The target was single-stranded DNA-binding protein.

Target sequence: MPKQIGNYRVGRDAELRTLQDGTPVASISLAYNYGKAGQDGKRQTQWIDATMWGKRAETLAPFLLKGSLHCFTLDEMHIQMFSRQDGTQGHKLVARVLDVELGSRQEGQASAPAPAPAPRPAPAPAPRAASGFDDLDSDIPF

Starting minibinder sequence: SMYLTRRQFMRIERSYRRAMRDPSVGLSDADLRQLRRYFMRHKRLYLRQRRRAARGEGPPDDQ

This is the structural model for those sequences.
């Protein structure tokens, strides 16, 4: 399974919920900047809707605050398609959180929030956290 | 690395105390150490922020 490891900004306070079977699930909106800066000096932003499962997610989610920077280890990364209310199609990058290393940067400096990533163009209703994994077919070529 | 509101700080303090008091399934000793470092850093920043606000040196919108 491919993994993606690196520093991500948390786009909003992580949301914790519990499935019917009692499994804790954290929804974590992650962002990173990529590519060359445009004429305005700004780079493009990639958003990822990440999900972390289990007791560790329940314990760590309160610390995953909007604008904070942490090292995430992700897997199960794929594009998820959805339909909007107006009938148009949307796409989002989704992943599972395998691990979080809580951020510790720049000793002795007063913290200001890092510049927020560009606003998300189309906030869709959050899908169920497991739906992308539950729908995987073994015949898919990736 | 970020400003905390009083509400945000109280939330993470409660969560930290719970995690340290009952390190149930899902947290290793390494997890507990990193969580302690992270919480202590934010506690220090939050208290400094409050002291500056009390002296009138903080940002106007500090909550």
């Amino acid at each position: 399974m491919p993994k993606q490891i690196g520093n991500y900004r948390v786009g909003r306070d992580a949301e914790l919920r519990t499935l019917q079977d009692g499994t804790p699930v954290a929804s974590i909106s992650l962002a990173y900047n990529y590519g060359k800066a445009g004429q305005d000096g700004k780079r493009q932003t990639q958003w990822i809707d990440a999900t972390m499962w289990g007791k560790r997610a329940e314990t760590l989610a309160p610390f995953l605050l909007k604008g904070s920077l942490h090292c995430f280890t992700l897997d199960e990364m794929h594009i998820q398609m959805f339909s909007r209310q107006d009938g148009t199609q949307g796409h989002k990058l989704v992943a599972r959180v395998l691990d979080v290393e809580l951020g510790s940067r720049q000793e002795g400096q007063a913290s200001a929030p890092a510049p927020a990533p560009a606003p998300r163009p189309a906030p869709a209703p959050a899908p169920r956290a497991a739906s992308g994994f539950d729908d995987l077919d073994s015949d898919i070529p990736f | 690395s970020m400003y905390l509101t009083r509400r945000q700080f109280m939330r993470i303090e409660r969560s930290y105390r719970r995690a340290m008091r009952d390190p149930s399934v899902g947290l290793s000793d390494a997890d507990l150490r990193q969580l302690r470092r992270y919480f202590m850093r934010h506690k220090r920043l939050y208290l400094r922020q409050r002291r500056r606000a009390a002296r009138g040196e903080g940002p106007p919108d500090d909550q």

All structures and binding outcomes described here came from computation, and none was measured.

## Mutant 1: L27N and R41N

The first mutant combined L27N, in the loop between binder helices 1 and 2, with R41N in helix 2, and it ranked better than the starting design. L27 had rested against target R56 and T59, whereas N27 touched only T59 and formed a hydrogen bond with it. R41 had lain along target R105 and hydrogen-bonded to its backbone, but the shorter N41 only grazed target S104.

The pose shifted, bringing binder Q8 into a hydrogen bond with target D13, and binder R11 against target P62 and the backbone of A61. Binder D31 also moved away from the like charge of target D99. These indirect changes may have contributed, but neither replacement could be credited separately. The double mutant became the template, the best design so far and the basis for subsequent replacements.

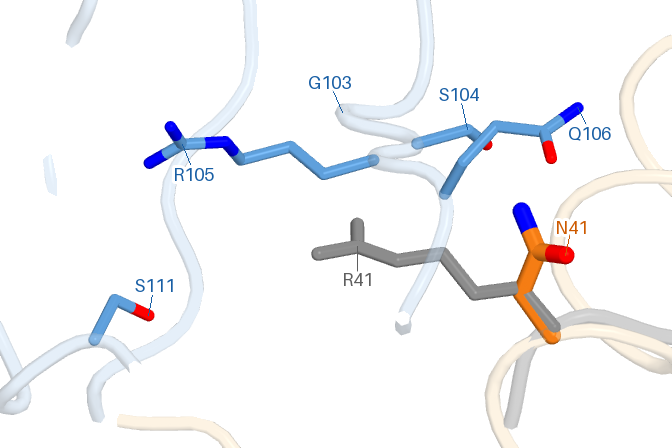
R41N is shown near target G103, S104, R105, Q106 and S111, with the old side chain in gray, the new one in orange and target residues in blue. These views use one predicted model apiece and draw its polar contacts as dashes; some don't hold up in repeat predictions, and the text doesn't count them.

## Mutant 2: Q8D

Q8D, in binder helix 1, was disfavored by the calculation. Q8 had hydrogen-bonded to target D13 while leaning on target L65, and aspartate kept only the L65 contact. A short, negatively charged side chain cannot normally donate a hydrogen bond to another aspartate, which may have mattered in this template. The binder also shifted, and its R11 lost contact with target A61 and P62. Q8 was retained.

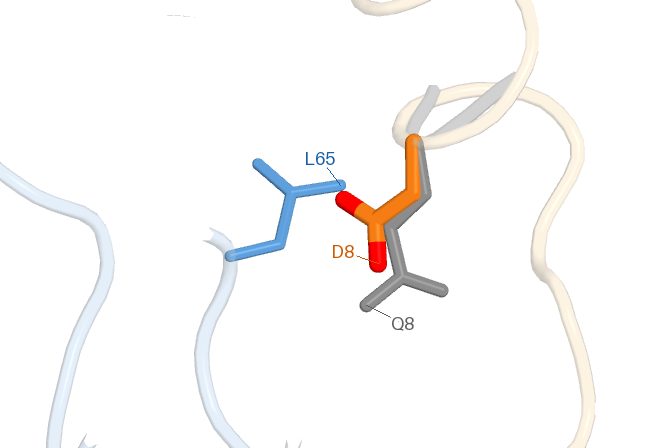
Q8D is shown beside target L65, with the old binder superimposed on the new pose.

## Mutant 3: M2F and N27H

Pairing M2F, in the binder's N-terminal loop, with N27H, in the loop between the helices, was predicted to be strongly deleterious. M2 had no consistent partner in the template, while F2 lay against target E107. H27 touched target R56 and T59 but lacked the hydrogen bond that N27 had made to T59, and binder Y38 lost contact with target G103. Either the missing hydrogen bond or the placement of a nonpolar ring beside an acidic residue could have been costly. The two effects were not separated, and neither replacement was kept.

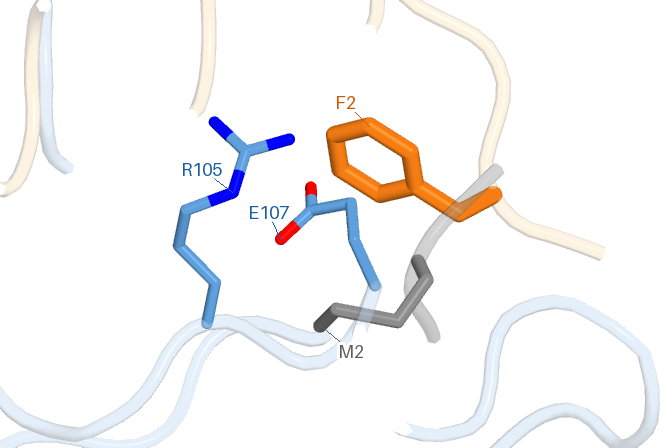
M2F is shown with target R105 and E107.

## Mutant 4: L4Y and N41D

With L4Y in the N-terminal loop and N41D in helix 2, the binder ranked far worse than the template. Both positions were marginal to the interface: residue 4 exchanged a glancing contact with target L65 for one with R105, and residue 41 still only brushed target S104. The larger changes lay in helix 1, where a shift in pose separated binder Q8 from target D13 and L65 and broke the hydrogen bond from binder R11 to the backbone of target A14. The penalty may therefore have been indirect. The template stayed as it was.

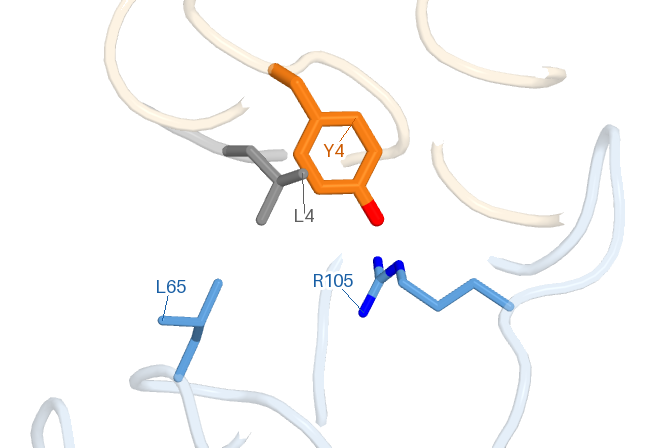
L4Y is shown with target L65 and R105.

## Mutant 5: N41E

N41E, in helix 2, left predicted binding essentially unchanged. The longer glutamate reached target R105 and hydrogen-bonded to its backbone, much as the original arginine had. Binder R37 meanwhile traded contact with target S104 for a hydrogen bond to the backbone of target L102. Restoring contact with R105 thus appeared to offer little net benefit, and N41 was retained.

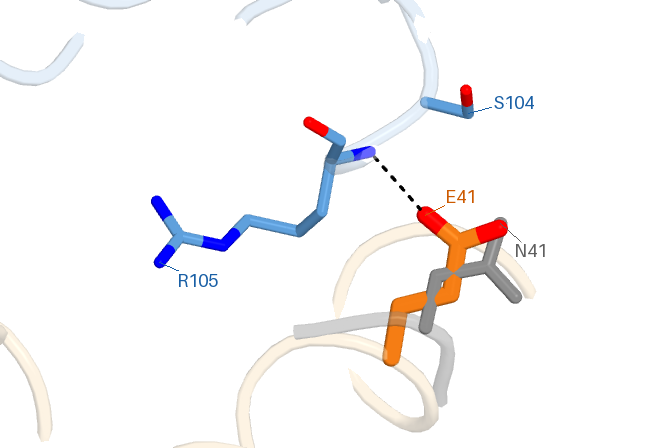
N41E is shown beside target S104 and R105.

## Mutant 6: D31Y

D31Y, in helix 2, reduced predicted binding. D31 had formed a salt bridge with target R56, which tyrosine replaced with uncharged contacts to R56 and L60. In the shifted pose, binder I12 reached target P62 and binder S15 bonded to the backbone of target T59, while binder R11 lost its hydrogen bonds to the target backbone. The result suggested that pairing with the charge of R56 was worth more than covering it with a ring. The replacement was not adopted.

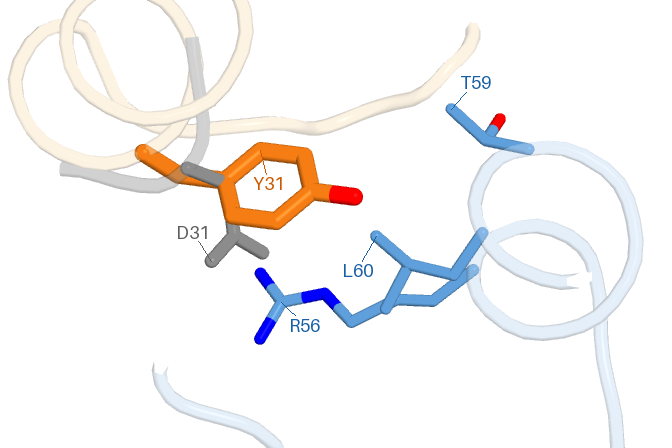
D31Y is shown with target R56, T59 and L60, with the old binder overlaid on the new pose.

## Mutant 7: Q34N

The helix 2 replacement Q34N was predicted to be tolerated. Q34 had hydrogen-bonded to the backbone of target V100 and L102, at the end of a strand. The shorter amide kept the L102 bond and sat against E101 and L102. As the pose adjusted, binder S15 gained a hydrogen bond to the backbone of target T59, binder R11 lost its bonds to the target backbone, and binder D31 drew closer to target R56 and D99. With no net advantage, Q34 remained in the template.

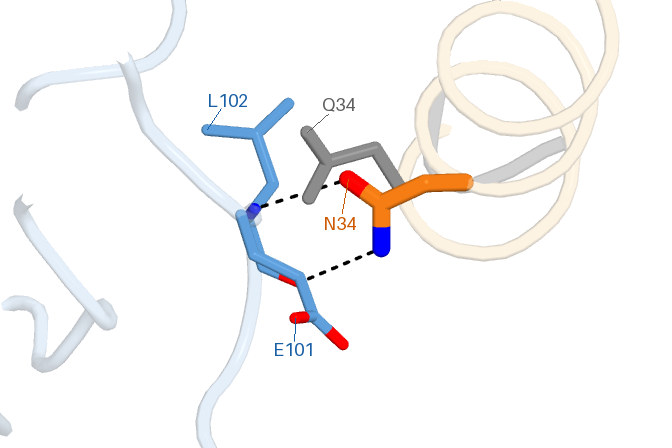
Q34N is shown with target E101 and L102, with the old binder superimposed on the new pose.

## Mutant 8: Q34V

Q34V, at the same position, was strongly disfavored by the calculation. Valine has no polar side-chain group, so the hydrogen bonds to the backbone of target V100 and L102 disappeared, leaving only a faint contact with L102. The pose also moved, rearranging the helix 1 contacts so that binder I12 left target L65 for P62. Comparison with the asparagine mutant pointed to the lost L102 hydrogen bond as a likely cause. Q34 was again kept.

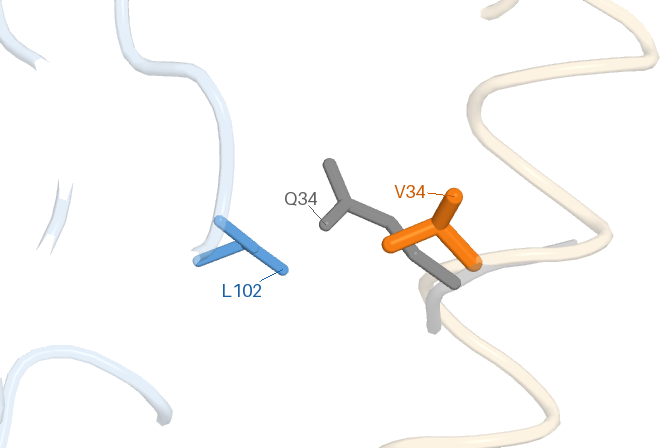
Q34V is shown beside target L102, with the old binder overlaid on the new pose.

## Mutant 9: Q8R

The Q8R mutant, altered in helix 1, ranked worse than the template. Arginine converted the hydrogen bond with target D13 into a salt bridge but gave up contact with target L65. Binder Y38 gained a hydrogen bond to the backbone of target F63, while binder R11 lost those to target A14, A61 and P62. Charge complementarity apparently did not offset the losses, and the replacement was not carried forward.

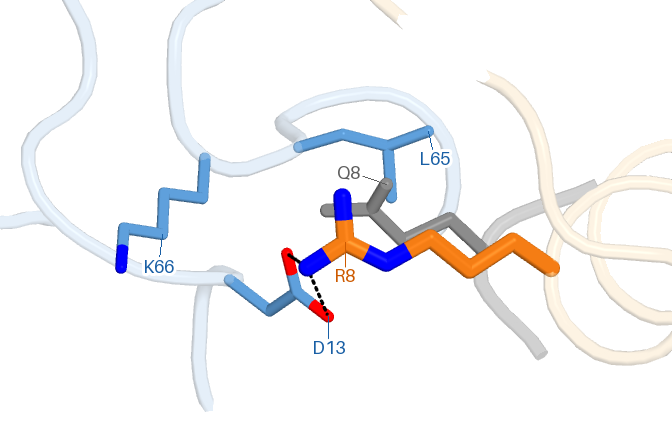
Q8R is shown with target D13, L65 and K66.

## Mutant 10: I12M

I12M, in helix 1, was predicted to be beneficial. I12 had contacted target F63 and L65, whereas methionine contacted only F63, so the local contacts did not explain the gain. Elsewhere, binder S15 and L35 engaged target T59, and binder R37 bonded to the backbone of target L102, although binder R11 lost its bonds to the target backbone. Removing a β-branched side chain may have let the helices settle more favorably. This mutant became the template.

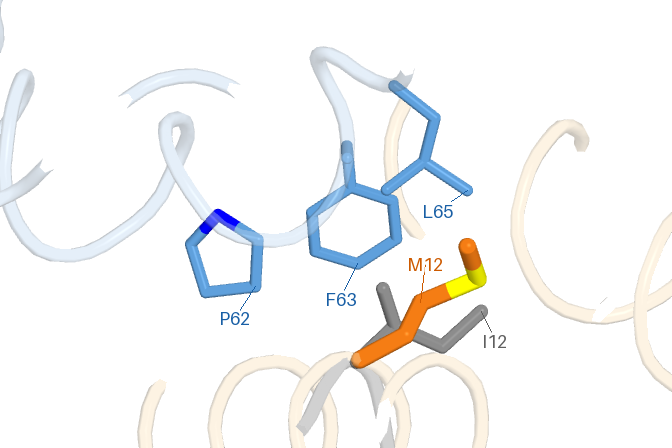
I12M is shown with target P62, F63 and L65, with the old binder superimposed on the new pose.

## Mutant 11: H42M

With H42M, in helix 2, predicted binding improved. H42 had only skimmed target E107, and methionine made no persistent target contact. Binder M12 now reached target L65, while binder Q34 fitted less closely against target L102 but kept its hydrogen bonds. Methionine favors helices more than histidine does and may have acted through the binder's own structure, since direct contacts gave no explanation. H42M was added to the template.

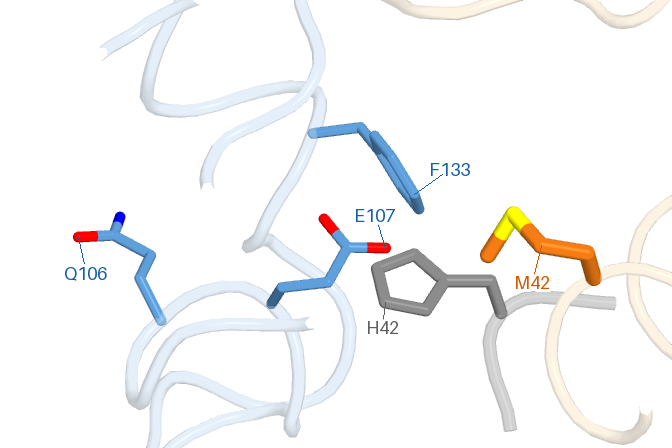
H42M is shown with target Q106, E107 and F133.

## Mutant 12: Q34D and F39I

Together, the helix 2 replacements Q34D and F39I were predicted to be neutral. D34 lost the hydrogen bond to target V100 and lay against the like-charged E101, but it preserved a bond to the L102 backbone. I39 contacted target F63, as F39 had. The pose shifted, with binder K43 reaching target F142 and binder M2 leaving target S68. Retention of the L102 bond and of nonpolar contact with F63 may account for the tolerance. Neither replacement was adopted.

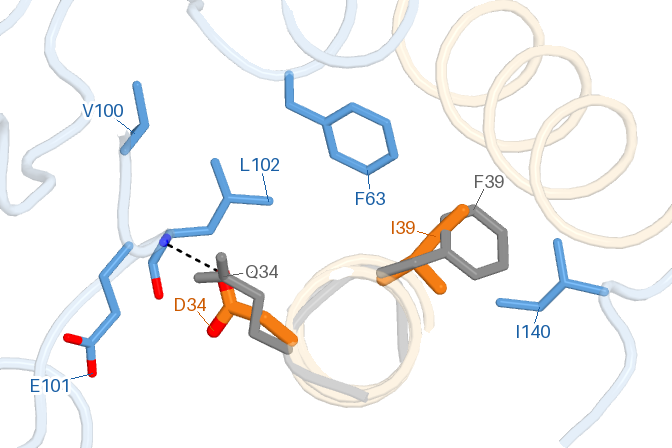
Q34D and F39I are shown with target F63, V100, E101, L102 and I140, with the old binder overlaid on the new pose.

## Mutant 13: R18K

R18K, in helix 1, ranked about level with the template. Lysine maintained the salt bridge that arginine had formed with target E58, although it lay near the positive charge of target K55. Binder Q34 gained contact with target E101. The outcome was consistent with a conservative exchange of basic residues, and R18 was kept.

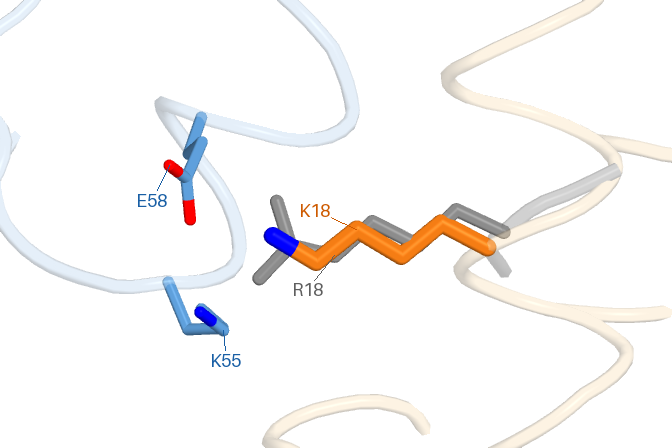
R18K is shown with target K55 and E58.

## Mutant 14: S1D

S1D, at the binder's N terminus, was neither favored nor disfavored by the calculation. S1 had no stable target partner in the template. Aspartate placed a negative charge near target E107, and binder Q34 again touched target E101. Any repulsion was probably easy to accommodate at a flexible chain end. The template was unchanged.

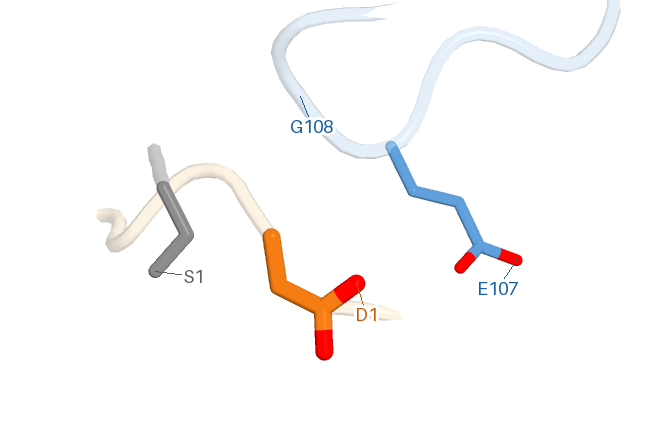
S1D is shown near target E107 and G108, with the old binder superimposed on the new pose.

## Mutant 15: Q8D and R18V

Combining Q8D and R18V, both in helix 1, left predicted binding about the same. D8 still touched target L65 but faced target D13 with a like charge in place of a hydrogen bond. V18 lost the salt bridge to target E58, and binder Q34 exchanged its bond to target V100 for contact with E101.

These contacts did not explain the tolerance, particularly as Q8D alone had ranked worse in mutant 2. Either the newer template, now carrying M12 and M42, or the accompanying R18V could have altered its effect. Neither replacement was kept.

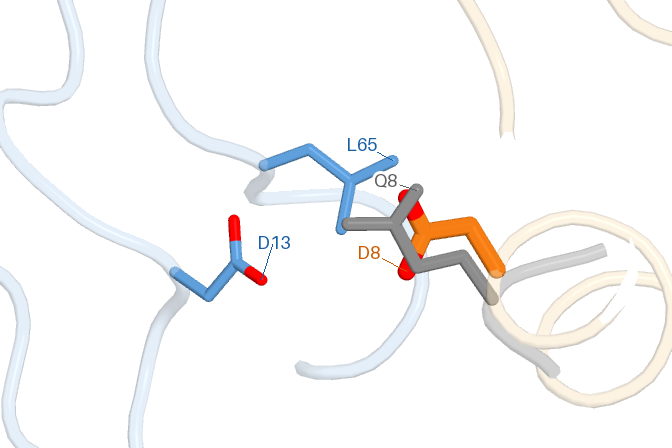
Q8D is shown with target D13 and L65.

## Mutant 16: M12A

M12A, in helix 1, was predicted to be neutral. Alanine still touched target F63 but no longer reached L65. Binder M42 moved into contact with F63, possibly compensating for the smaller side chain, and binder Q34 settled against target E101 and L102 while losing its bond to V100. This suggested that the earlier gain from I12M owed more to removing isoleucine than to the length of methionine, although the templates differed. M12 was retained.

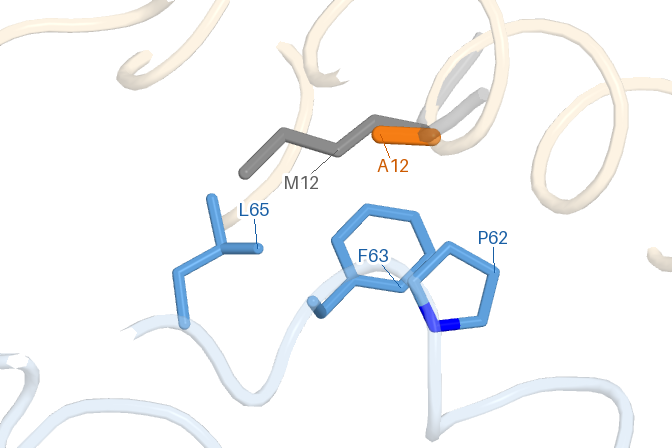
M12A is shown with target P62, F63 and L65.

## Final design and target preferences

The best design was mutant 11, which carried I12M, L27N, R41N and H42M. It ranked far better than the starting design, and its interface was predicted with confidence.

Final sequence: SMYLTRRQFMRMERSYRRAMRDPSVGNSDADLRQLRRYFMNMKRLYLRQRRRAARGEGPPDDQ

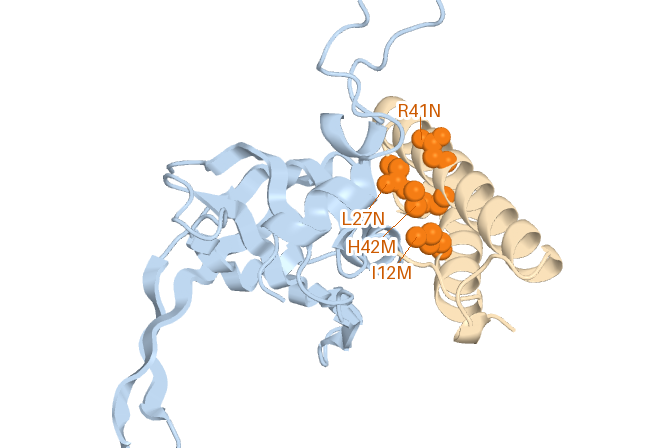
The final complex is shown with the target in pale blue, the binder in pale orange and the side chains that differ from the start as orange spheres.

The modelled interface centered on target F63, which was surrounded by binder M12, L35, Y38 and F39. Y38 extended to target H70, L102 and G103, while binder R11 and S15 covered target P62, and binder M2 lay against target L65 and S68. The predictions were consistent with a need for nonpolar or aromatic side chains around F63, although positions 35 and 38 were never varied. Methionine was preferred to isoleucine at binder position 12, where alanine was also tolerated.

Around this core, the predictions favored a polar side chain at binder position 34 able to hydrogen-bond to the backbone of target L102, and aspartate at position 31 opposite target R56. Glutamine at position 8, spanning target D13 and L65, was the safest choice there, whereas the salt bridge from position 18 to target E58 appeared dispensable in the one combination that removed it. At the binder's periphery, methionine was favored at position 42, and asparagines at positions 27 and 41 were favored as a pair. The calculations argued against valine at 34, tyrosine at 31, arginine at 8 and, depending on context, aspartate at 8, as well as the combinations of M2F with N27H and L4Y with N41D.